# Fitting a minibinder to the flagellar repressor FlbT

The site on FlbT, a flagellar biosynthesis repressor from Hyphomicrobiales, poses a problem of mixed chemistry. Its largely helical surface scatters oily side chains among amides, hydroxyls and charges. A binder has to cover the oily groups without leaving the polar ones cut off from both water and a partner. Here a 63-residue minibinder meets that surface with two helices.

Target sequence, possibly a single domain of FlbT: MALKVELKPGEKLLVGNCIITNSDQRTRLYIDGRAPILREKDILTSDTAKTPAKRIYLAVQLMYIEDDISVAKDEYFALINDFTTAVPSSIEIVSQINNEILTGQLYKALKAAQRLIEYEQELVSHVSNRG

Starting binder: MRRRKRESLLEFAIEQAEAIVRAYRRVRRSGDGGSEEEMESVLKAARNFMNSFELLLKQFDAQ

In silico complex, binder last:
Amino acid sequence: MALKVELKPGEKLLVGNCIITNSDQRTRLYIDGRAPILREKDILTSDTAKTPAKRIYLAVQLMYIEDDISVAKDEYFALINDFTTAVPSSIEIVSQINNEILTGQLYKALKAAQRLIEYEQELVSHVSNRG
Amino acid sequence: MRRRKRESLLEFAIEQAEAIVRAYRRVRRSGDGGSEEEMESVLKAARNFMNSFELLLKQFDAQ
């Protein structure tokens, strides 16, 4: 079954270990295969992953792109342990990320890591609340 | 190799279990001030881990 992807002008798409950059017109692609695929909005880099949750996401992203948890496992757990120590209420979301990794569902793990980013942003918003 | 991948997954599972234990201890250390909601989240995490670990072990047995 082919994956249908529509790209805006200039939009990037990660496919396998390659980045495709769309040109000046909207393009519709049908991708057949089992390579990792990420849309531009879902790609983090070391430059954009500036918060603890975003760093966790980046580690999971690397596992997904490489289809290999060992490439980031040690850093992932160092980050997760620090995060759960600082934010104990995150245990359920973190557990979900961990379970998806353990069962080989790395794209689902990445989506769960996105929820951790959203949770972190929610927490920062409460702390920054001016009343 | 299969042995390296298997070892990485087992190491991951051990780290996950340790994180759950730490979460449980943190909630207990809060004493009566710990919320039942927090403890329920820890227990849910433990249950989900046990289910996932069982699936992993079945994969190892299937080879």

All structures and outcomes here are a model's predictions, plausible but untested by experiment. Every substitution is in the binder, and each variant is compared with the reference, the best design up to that point.

## 1. E15Y

Glu15, on the binder's first helix, rests against FlbT's Phe77. Would tyrosine suit this aromatic neighbor? The variant ranks worse. Tyr15 still touches Phe77, and the backbone of binder Ala45 gains a hydrogen bond to target Ser95, but these apparently do not make up for replacing the acid.

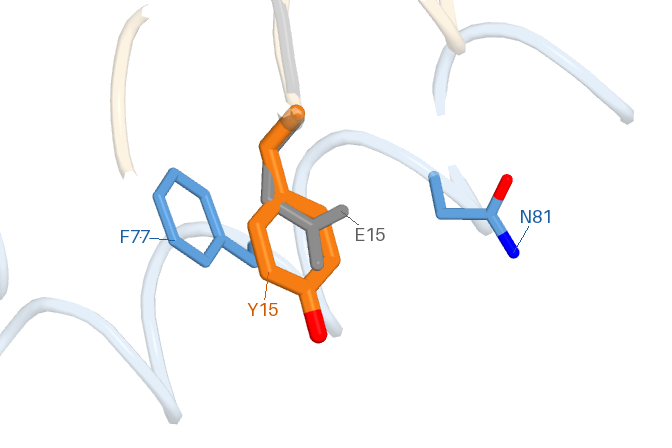
E15Y beside target Phe77 and Asn81, with the old side chain gray, the new one orange and target residues blue. These views use one predicted model apiece and draw its polar contacts as dashes; the text goes by what most predictions agree on, which may be fewer bonds.

## 2. A13I

Ala13, also on the first helix, packs against FlbT's Leu102. What does the larger isoleucine do here? Predicted affinity falls sharply, and the model cannot place the binder reliably. A branched side chain may need more room than this position offers.

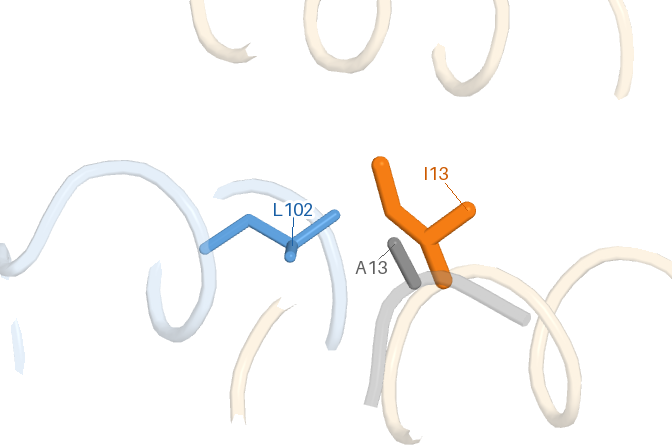
A13I with target Leu102.

## 3. S52A

On the second helix, Ser52 lies against target Asn99. Does its hydroxyl matter? With alanine, the design is predicted to bind worse. Ala52 still touches Asn99, so the contacts leave the loss unexplained.

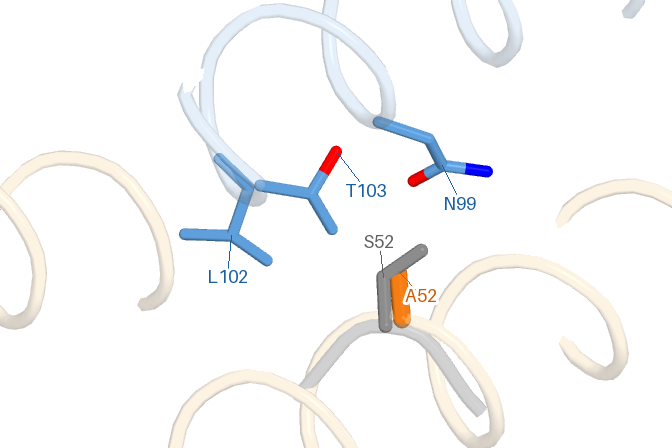
S52A among target Asn99, Leu102 and Thr103.

## 4. A13R, R26S and L56F

Binder Ala13 and Leu56 both touch FlbT's Leu102. Binder Arg26 hydrogen-bonds to target Thr85 and the backbone of Thr84, and leans on Pro88. How do arginine, serine and phenylalanine fare in their places? The calculation strongly disfavors them and gives no dependable complex. Crowding at position 13 is plausible again, but any of the three could contribute.

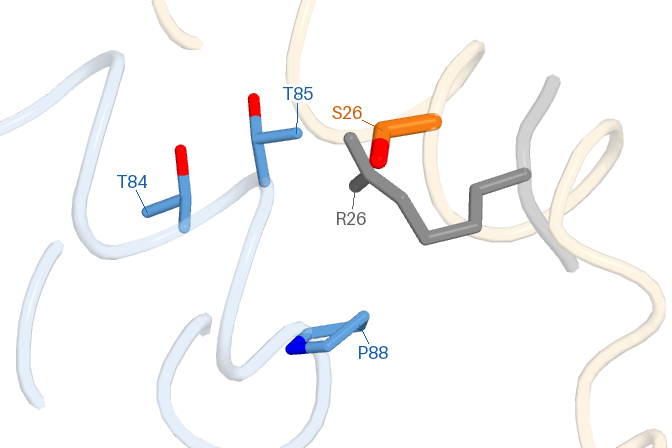
R26S near target Thr84, Thr85 and Pro88.

## 5. F12L

The binder's Phe12 nestles among target Ile69, Lys73, Tyr76, Phe77, Asn98, Ile101 and Leu102. Can leucine do the same job? This variant ranks worse, and its placement becomes uncertain. Leucine is hydrophobic too, but probably cannot fill the space as a broad, flat ring does.

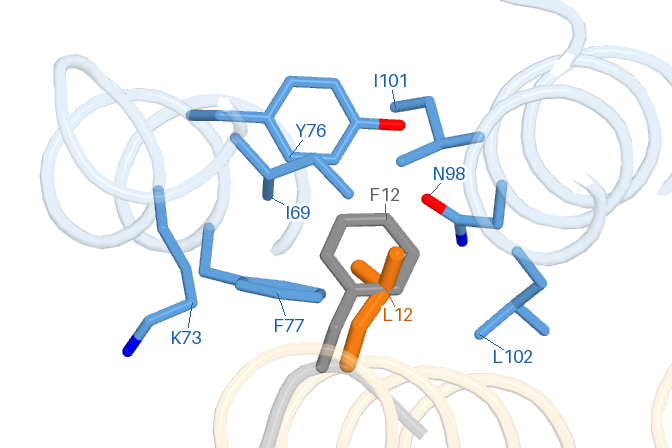
F12L surrounded by target residues including Ile69, Tyr76, Phe77 and Ile101.

## 6. A13Y

Could a flat tyrosine ring take over the contact between binder Ala13 and target Leu102? The design is predicted to bind far worse, with no trustworthy arrangement. Isoleucine, arginine and tyrosine differ chemically but all exceed alanine in size, which suggests a steric limit.

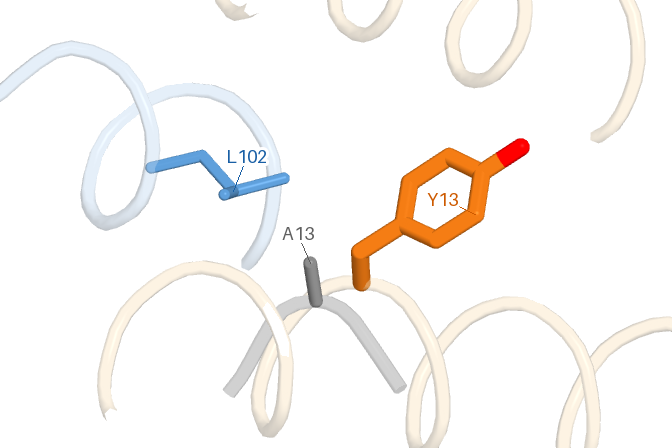
A13Y next to target Leu102.

## 7. S8A

Ser8, early in the first helix, sits on FlbT's Ile69. What follows from removing this hydroxyl? Predicted affinity rises, and S8A enters the reference. Ala8 keeps the contact, although binder Lys44 loses its salt bridge to target Glu92. A methyl group likely suits isoleucine better, and alanine also tends to stabilize helices.

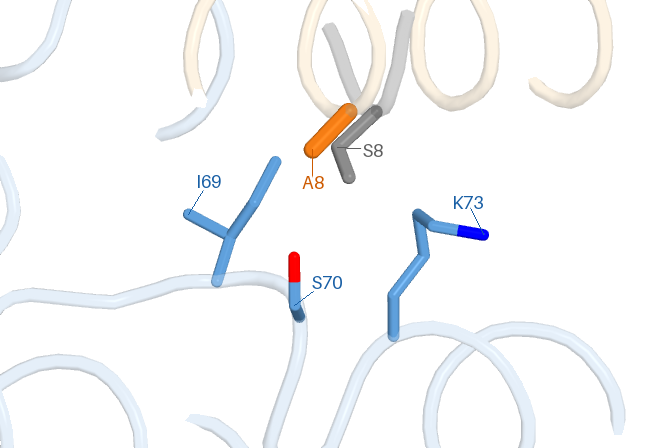
S8A with target Ile69, Ser70 and Lys73.

## 8. F53V

Phe53, on the second helix, only grazes target Leu102. Will valine serve instead? The modelled interface deteriorates, though Val53 makes the same faint contact. The cause may lie within the binder, where the ring could support helix packing.

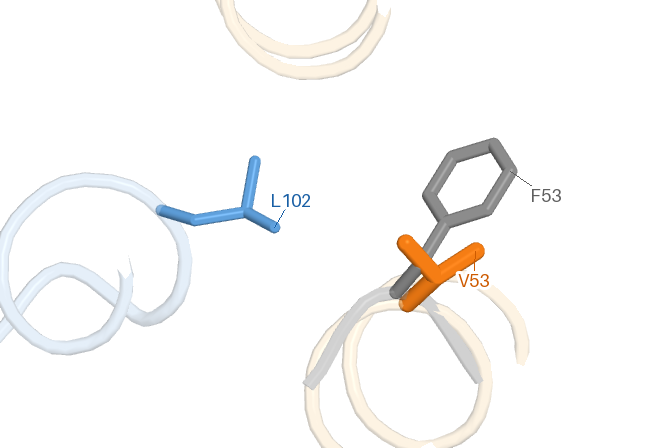
F53V near target Leu102.

## 9. E11Q, R26H and L56V

In the reference, Glu11 forms a salt bridge with FlbT's Lys73, while Arg26 rests on its Pro88 and Leu56 on its Leu102. What if they become glutamine, histidine and valine? The variant ranks far worse.

Gln11 hydrogen-bonds to Lys73 and touches target Phe77, and His26 and Val56 keep their predecessors' partners. Other contacts shift: binder Phe12 trades target Asn98 for Met63, and binder Ala13 leaves Leu102. The lost charge pair may matter, but its share cannot be separated.

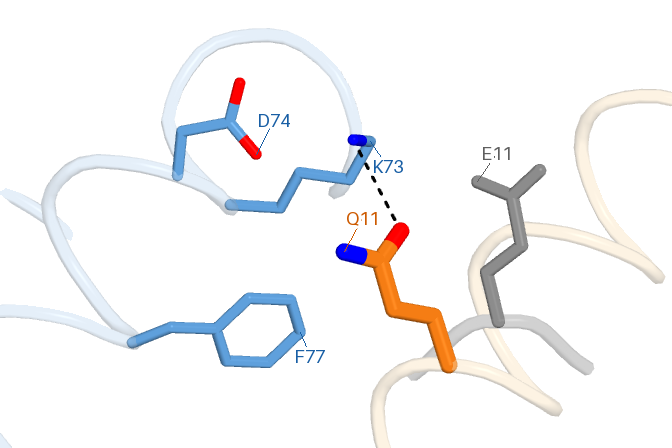
E11Q beside target Lys73, Asp74 and Phe77.

## 10. Q16N, R26H and S41N

Binder Gln16 packs on target Asn98 and hydrogen-bonds to Asn99. Binder Arg26 touches FlbT's Pro88, and Ser41 hydrogen-bonds to its Glu92. How does a different set of polar side chains compare? The calculation disfavors it.

Asn16 bonds to both target asparagines, His26 stays on Pro88, and binder Lys44 regains its salt bridge, but Asn41 hardly reaches Glu92. Extra polar contacts do not guarantee a gain, perhaps because each must displace water.

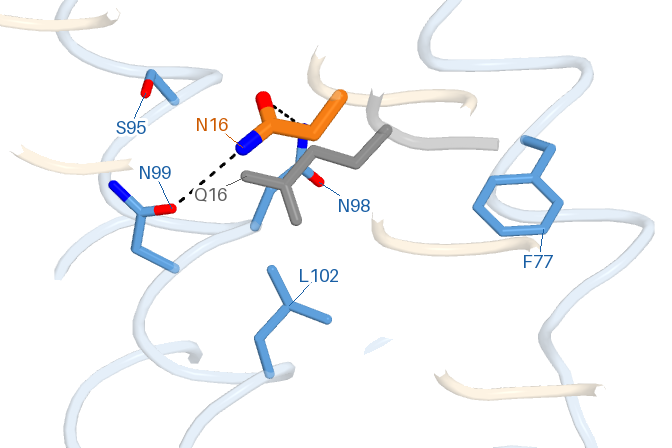
Q16N among target Phe77, Ser95, Asn98, Asn99 and Leu102.

## 11. L9E, K44H and F53D

Binder Leu9 packs against FlbT's Ile69 and Leu102, while Lys44 brushes its Glu92 and Phe53 its Leu102. What happens with acids at 9 and 53 and histidine at 44? Predicted affinity drops steeply, and the binding geometry is unresolved. Burying carboxylates among oily groups is a likely cost, though no single substitution is isolated.

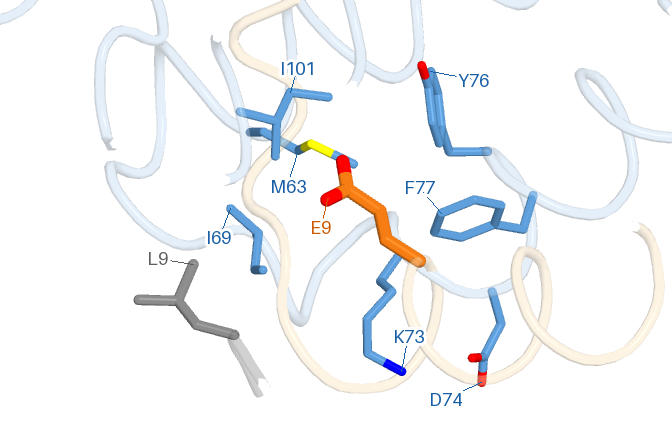
L9E, overlaid on the earlier design's pose, with target residues including Met63, Ile69 and Ile101.

## 12. E11K

Binder Glu11 pairs with target Lys73. How does the design respond to reversing that charge? It is predicted to bind much worse. Lys11 sits close to Lys73, so repulsion probably replaces attraction, outweighing a new hydrogen bond between binder Ser52 and target Asn99.

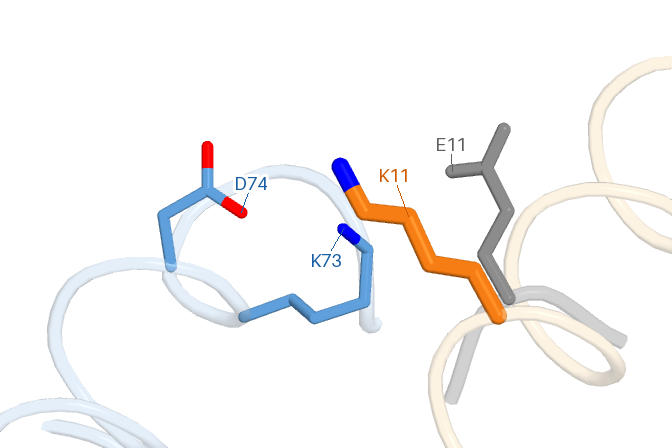
E11K with target Lys73 and Asp74.

## 13. E15D

Binder Glu15 lies on target Phe77. What difference does a shorter acid make? The modelled interface improves, and E15D joins S8A in the reference.

Asp15 keeps the Phe77 contact and forms a salt bridge with target Lys73, which binder Glu11 gives up. Binder Gln16 also reaches Phe77. The shorter side chain seems to place its charge well enough to offset the nearby target Asp74 and a lost hydrogen bond between binder Arg22 and target Asn81.

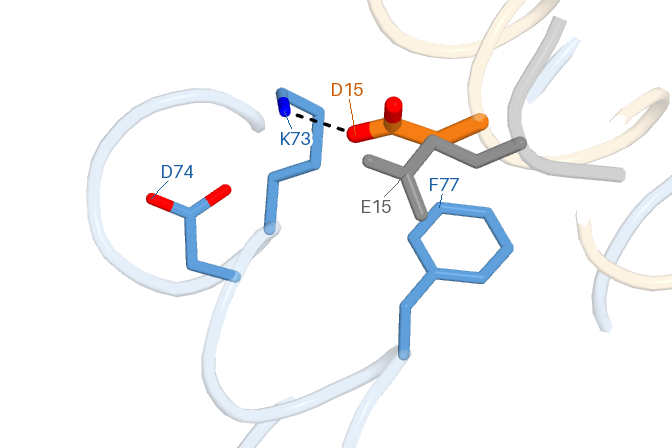
E15D beside target Lys73, Asp74 and Phe77.

## 14. R4I, F12L and Q16R

Binder Arg4 skims target Asp68, Phe12 occupies its mostly hydrophobic niche, and Gln16 contacts FlbT's Phe77, Asn98 and Asn99. Where do isoleucine, leucine and arginine take the design? It ranks far worse, and the model settles on no convincing complex. F12L was disfavored alone and probably contributes, while the roles of the other two are unknown.

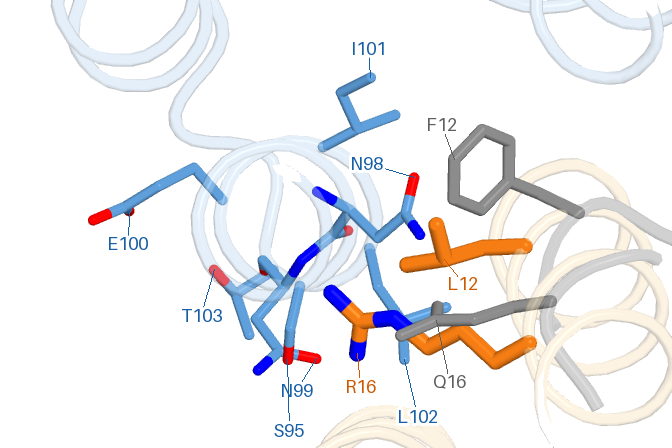
F12L and Q16R, overlaid on the earlier design's pose, with target residues including Asn98, Asn99, Ile101 and Leu102.

## 15. L55I

Leu55, on the second helix, has no consistent contact with FlbT. Does its isomer behave differently? Predicted affinity falls, even though Ile55 reaches target Thr103 and binder Ala13 returns to Leu102. These contacts do not explain the decline; isoleucine's weaker preference for helices might.

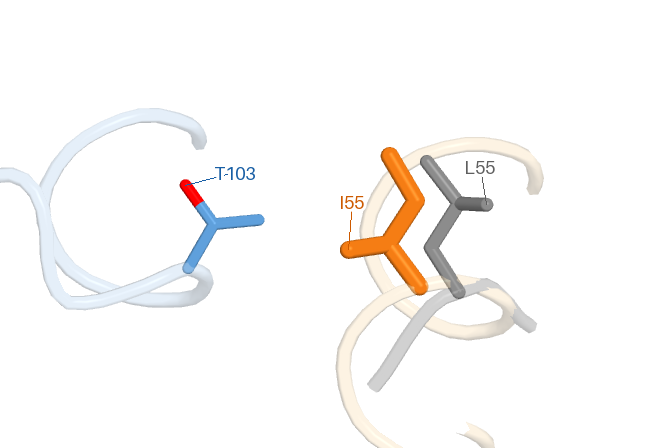
L55I next to target Thr103.

## 16. K44R

The reference's Lys44 makes only glancing contact with target Glu92. What does arginine offer? The ranking is essentially unchanged, and lysine stays. Arg44 does form a salt bridge with Glu92, but such a pair may be worth little if water competes for both charges.

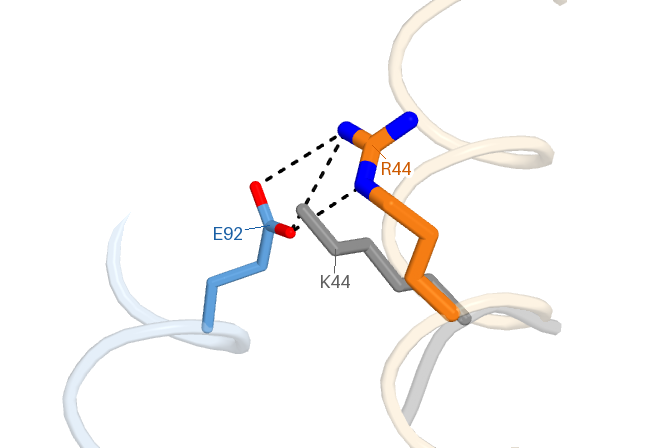
K44R with target Glu92.

## 17. L9W, D15A and A45Y

Binder Leu9 contacts FlbT's Ile69 and Leu102, Asp15 pairs with its Lys73 and touches its Phe77, and Ala45 just meets its Ile91 and Ser95. How do two large rings and an alanine change matters? The calculation heavily disfavors the variant and leaves its position in doubt. The rings may crowd the interface while alanine removes a salt bridge, but these effects cannot be told apart.

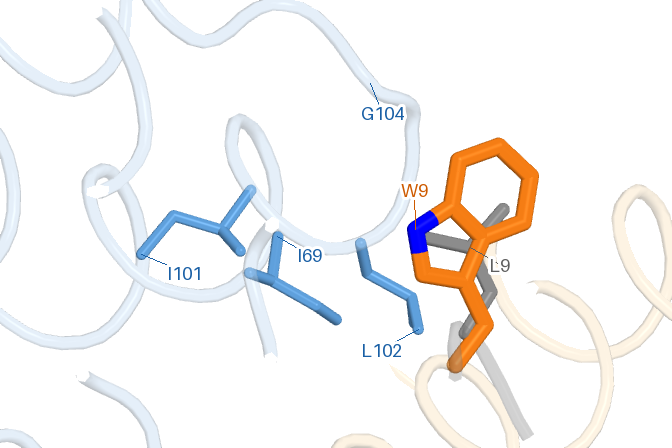
L9W among target Ile69, Ile101, Leu102 and Gly104.

## 18. Q16I, A23N and R26T

Binder Gln16 packs on target Phe77 and Asn98 and hydrogen-bonds to Asn99. Binder Ala23 lightly touches FlbT's Ile91, and Arg26 hydrogen-bonds to its Thr85. What comes of isoleucine, asparagine and threonine here? The variant is predicted to bind better, and all three substitutions enter the reference.

Ile16 gives up the hydrogen bond but spans Phe77, Asn98 and target Leu102, which binder Phe12 no longer touches. Asn23 hydrogen-bonds to target Thr84 and packs on Ile91, while Thr26 rests on Thr85. Matching oily with oily and polar with polar plausibly helps, but the credit belongs to the group.

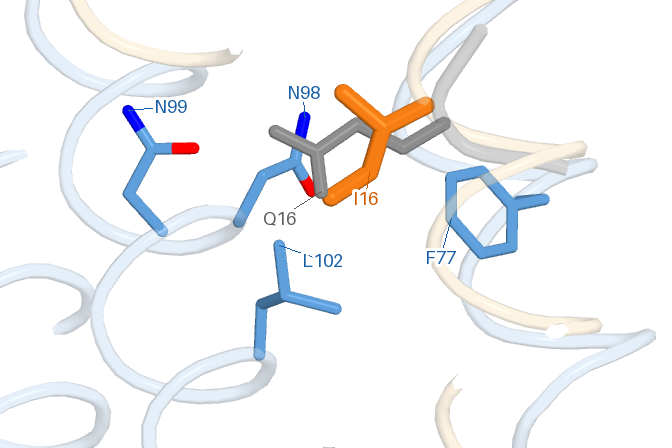
Q16I among target Phe77, Asn98, Asn99 and Leu102.

## 19. E38N

Glu38, on the second helix, leans on target Pro88. Does its charge count? Predicted affinity holds about steady, so glutamate remains. Asn38 touches the same proline, suggesting that this contact does not depend on charge.

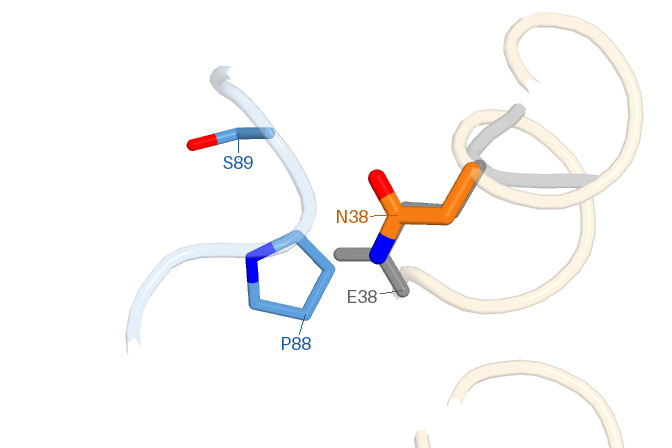
E38N near target Pro88 and Ser89.

## What FlbT asks of a binder

The best design is variant 18, carrying S8A, E15D, Q16I, A23N and R26T. It ranks far better than the start, and its interface is predicted with confidence.

Final binder: MRRRKREALLEFAIDIAEAIVRNYRTVRRSGDGGSEEEMESVLKAARNFMNSFELLLKQFDAQ

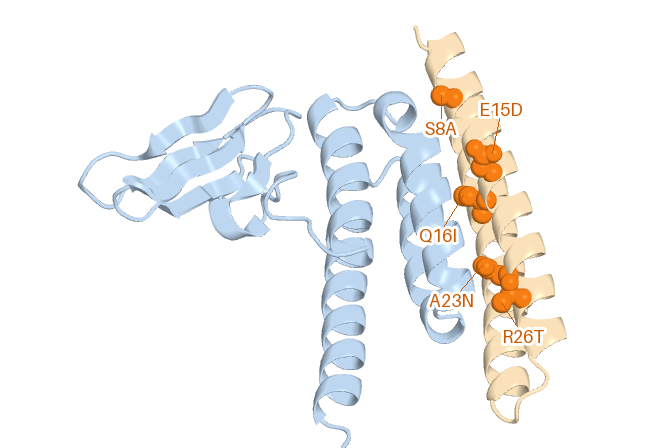
The whole final complex, with FlbT pale blue, the binder pale orange and side chains that differ from the start as orange spheres.

The predictions favor a hydrophobic center built on the binder's Phe12, with Ala8, Leu9, Ile16, Phe49 and Leu56 helping to cover FlbT's Ile69, Phe77 and Leu102. Beside it, they favor an acid for target Lys73, with aspartate preferred at binder position 15. Farther along, binder Asn23 and Thr26 meet target Thr84 and Thr85, though their support, like that for Ile16, comes only from a combined change. On the second helix, the binder's Ser41 bonds to target Glu92, its Ser52 is preferred to alanine, and positions 38 and 44 tolerate the polar swaps tried singly.

The calculations argue against enlarging the binder's Ala13, shrinking its Phe12 or Phe53, swapping its Leu55 for isoleucine, or putting a positive charge at position 11. Above all, they favor side chains whose size and charge match their neighbors, since an added contact alone often brings no predicted gain.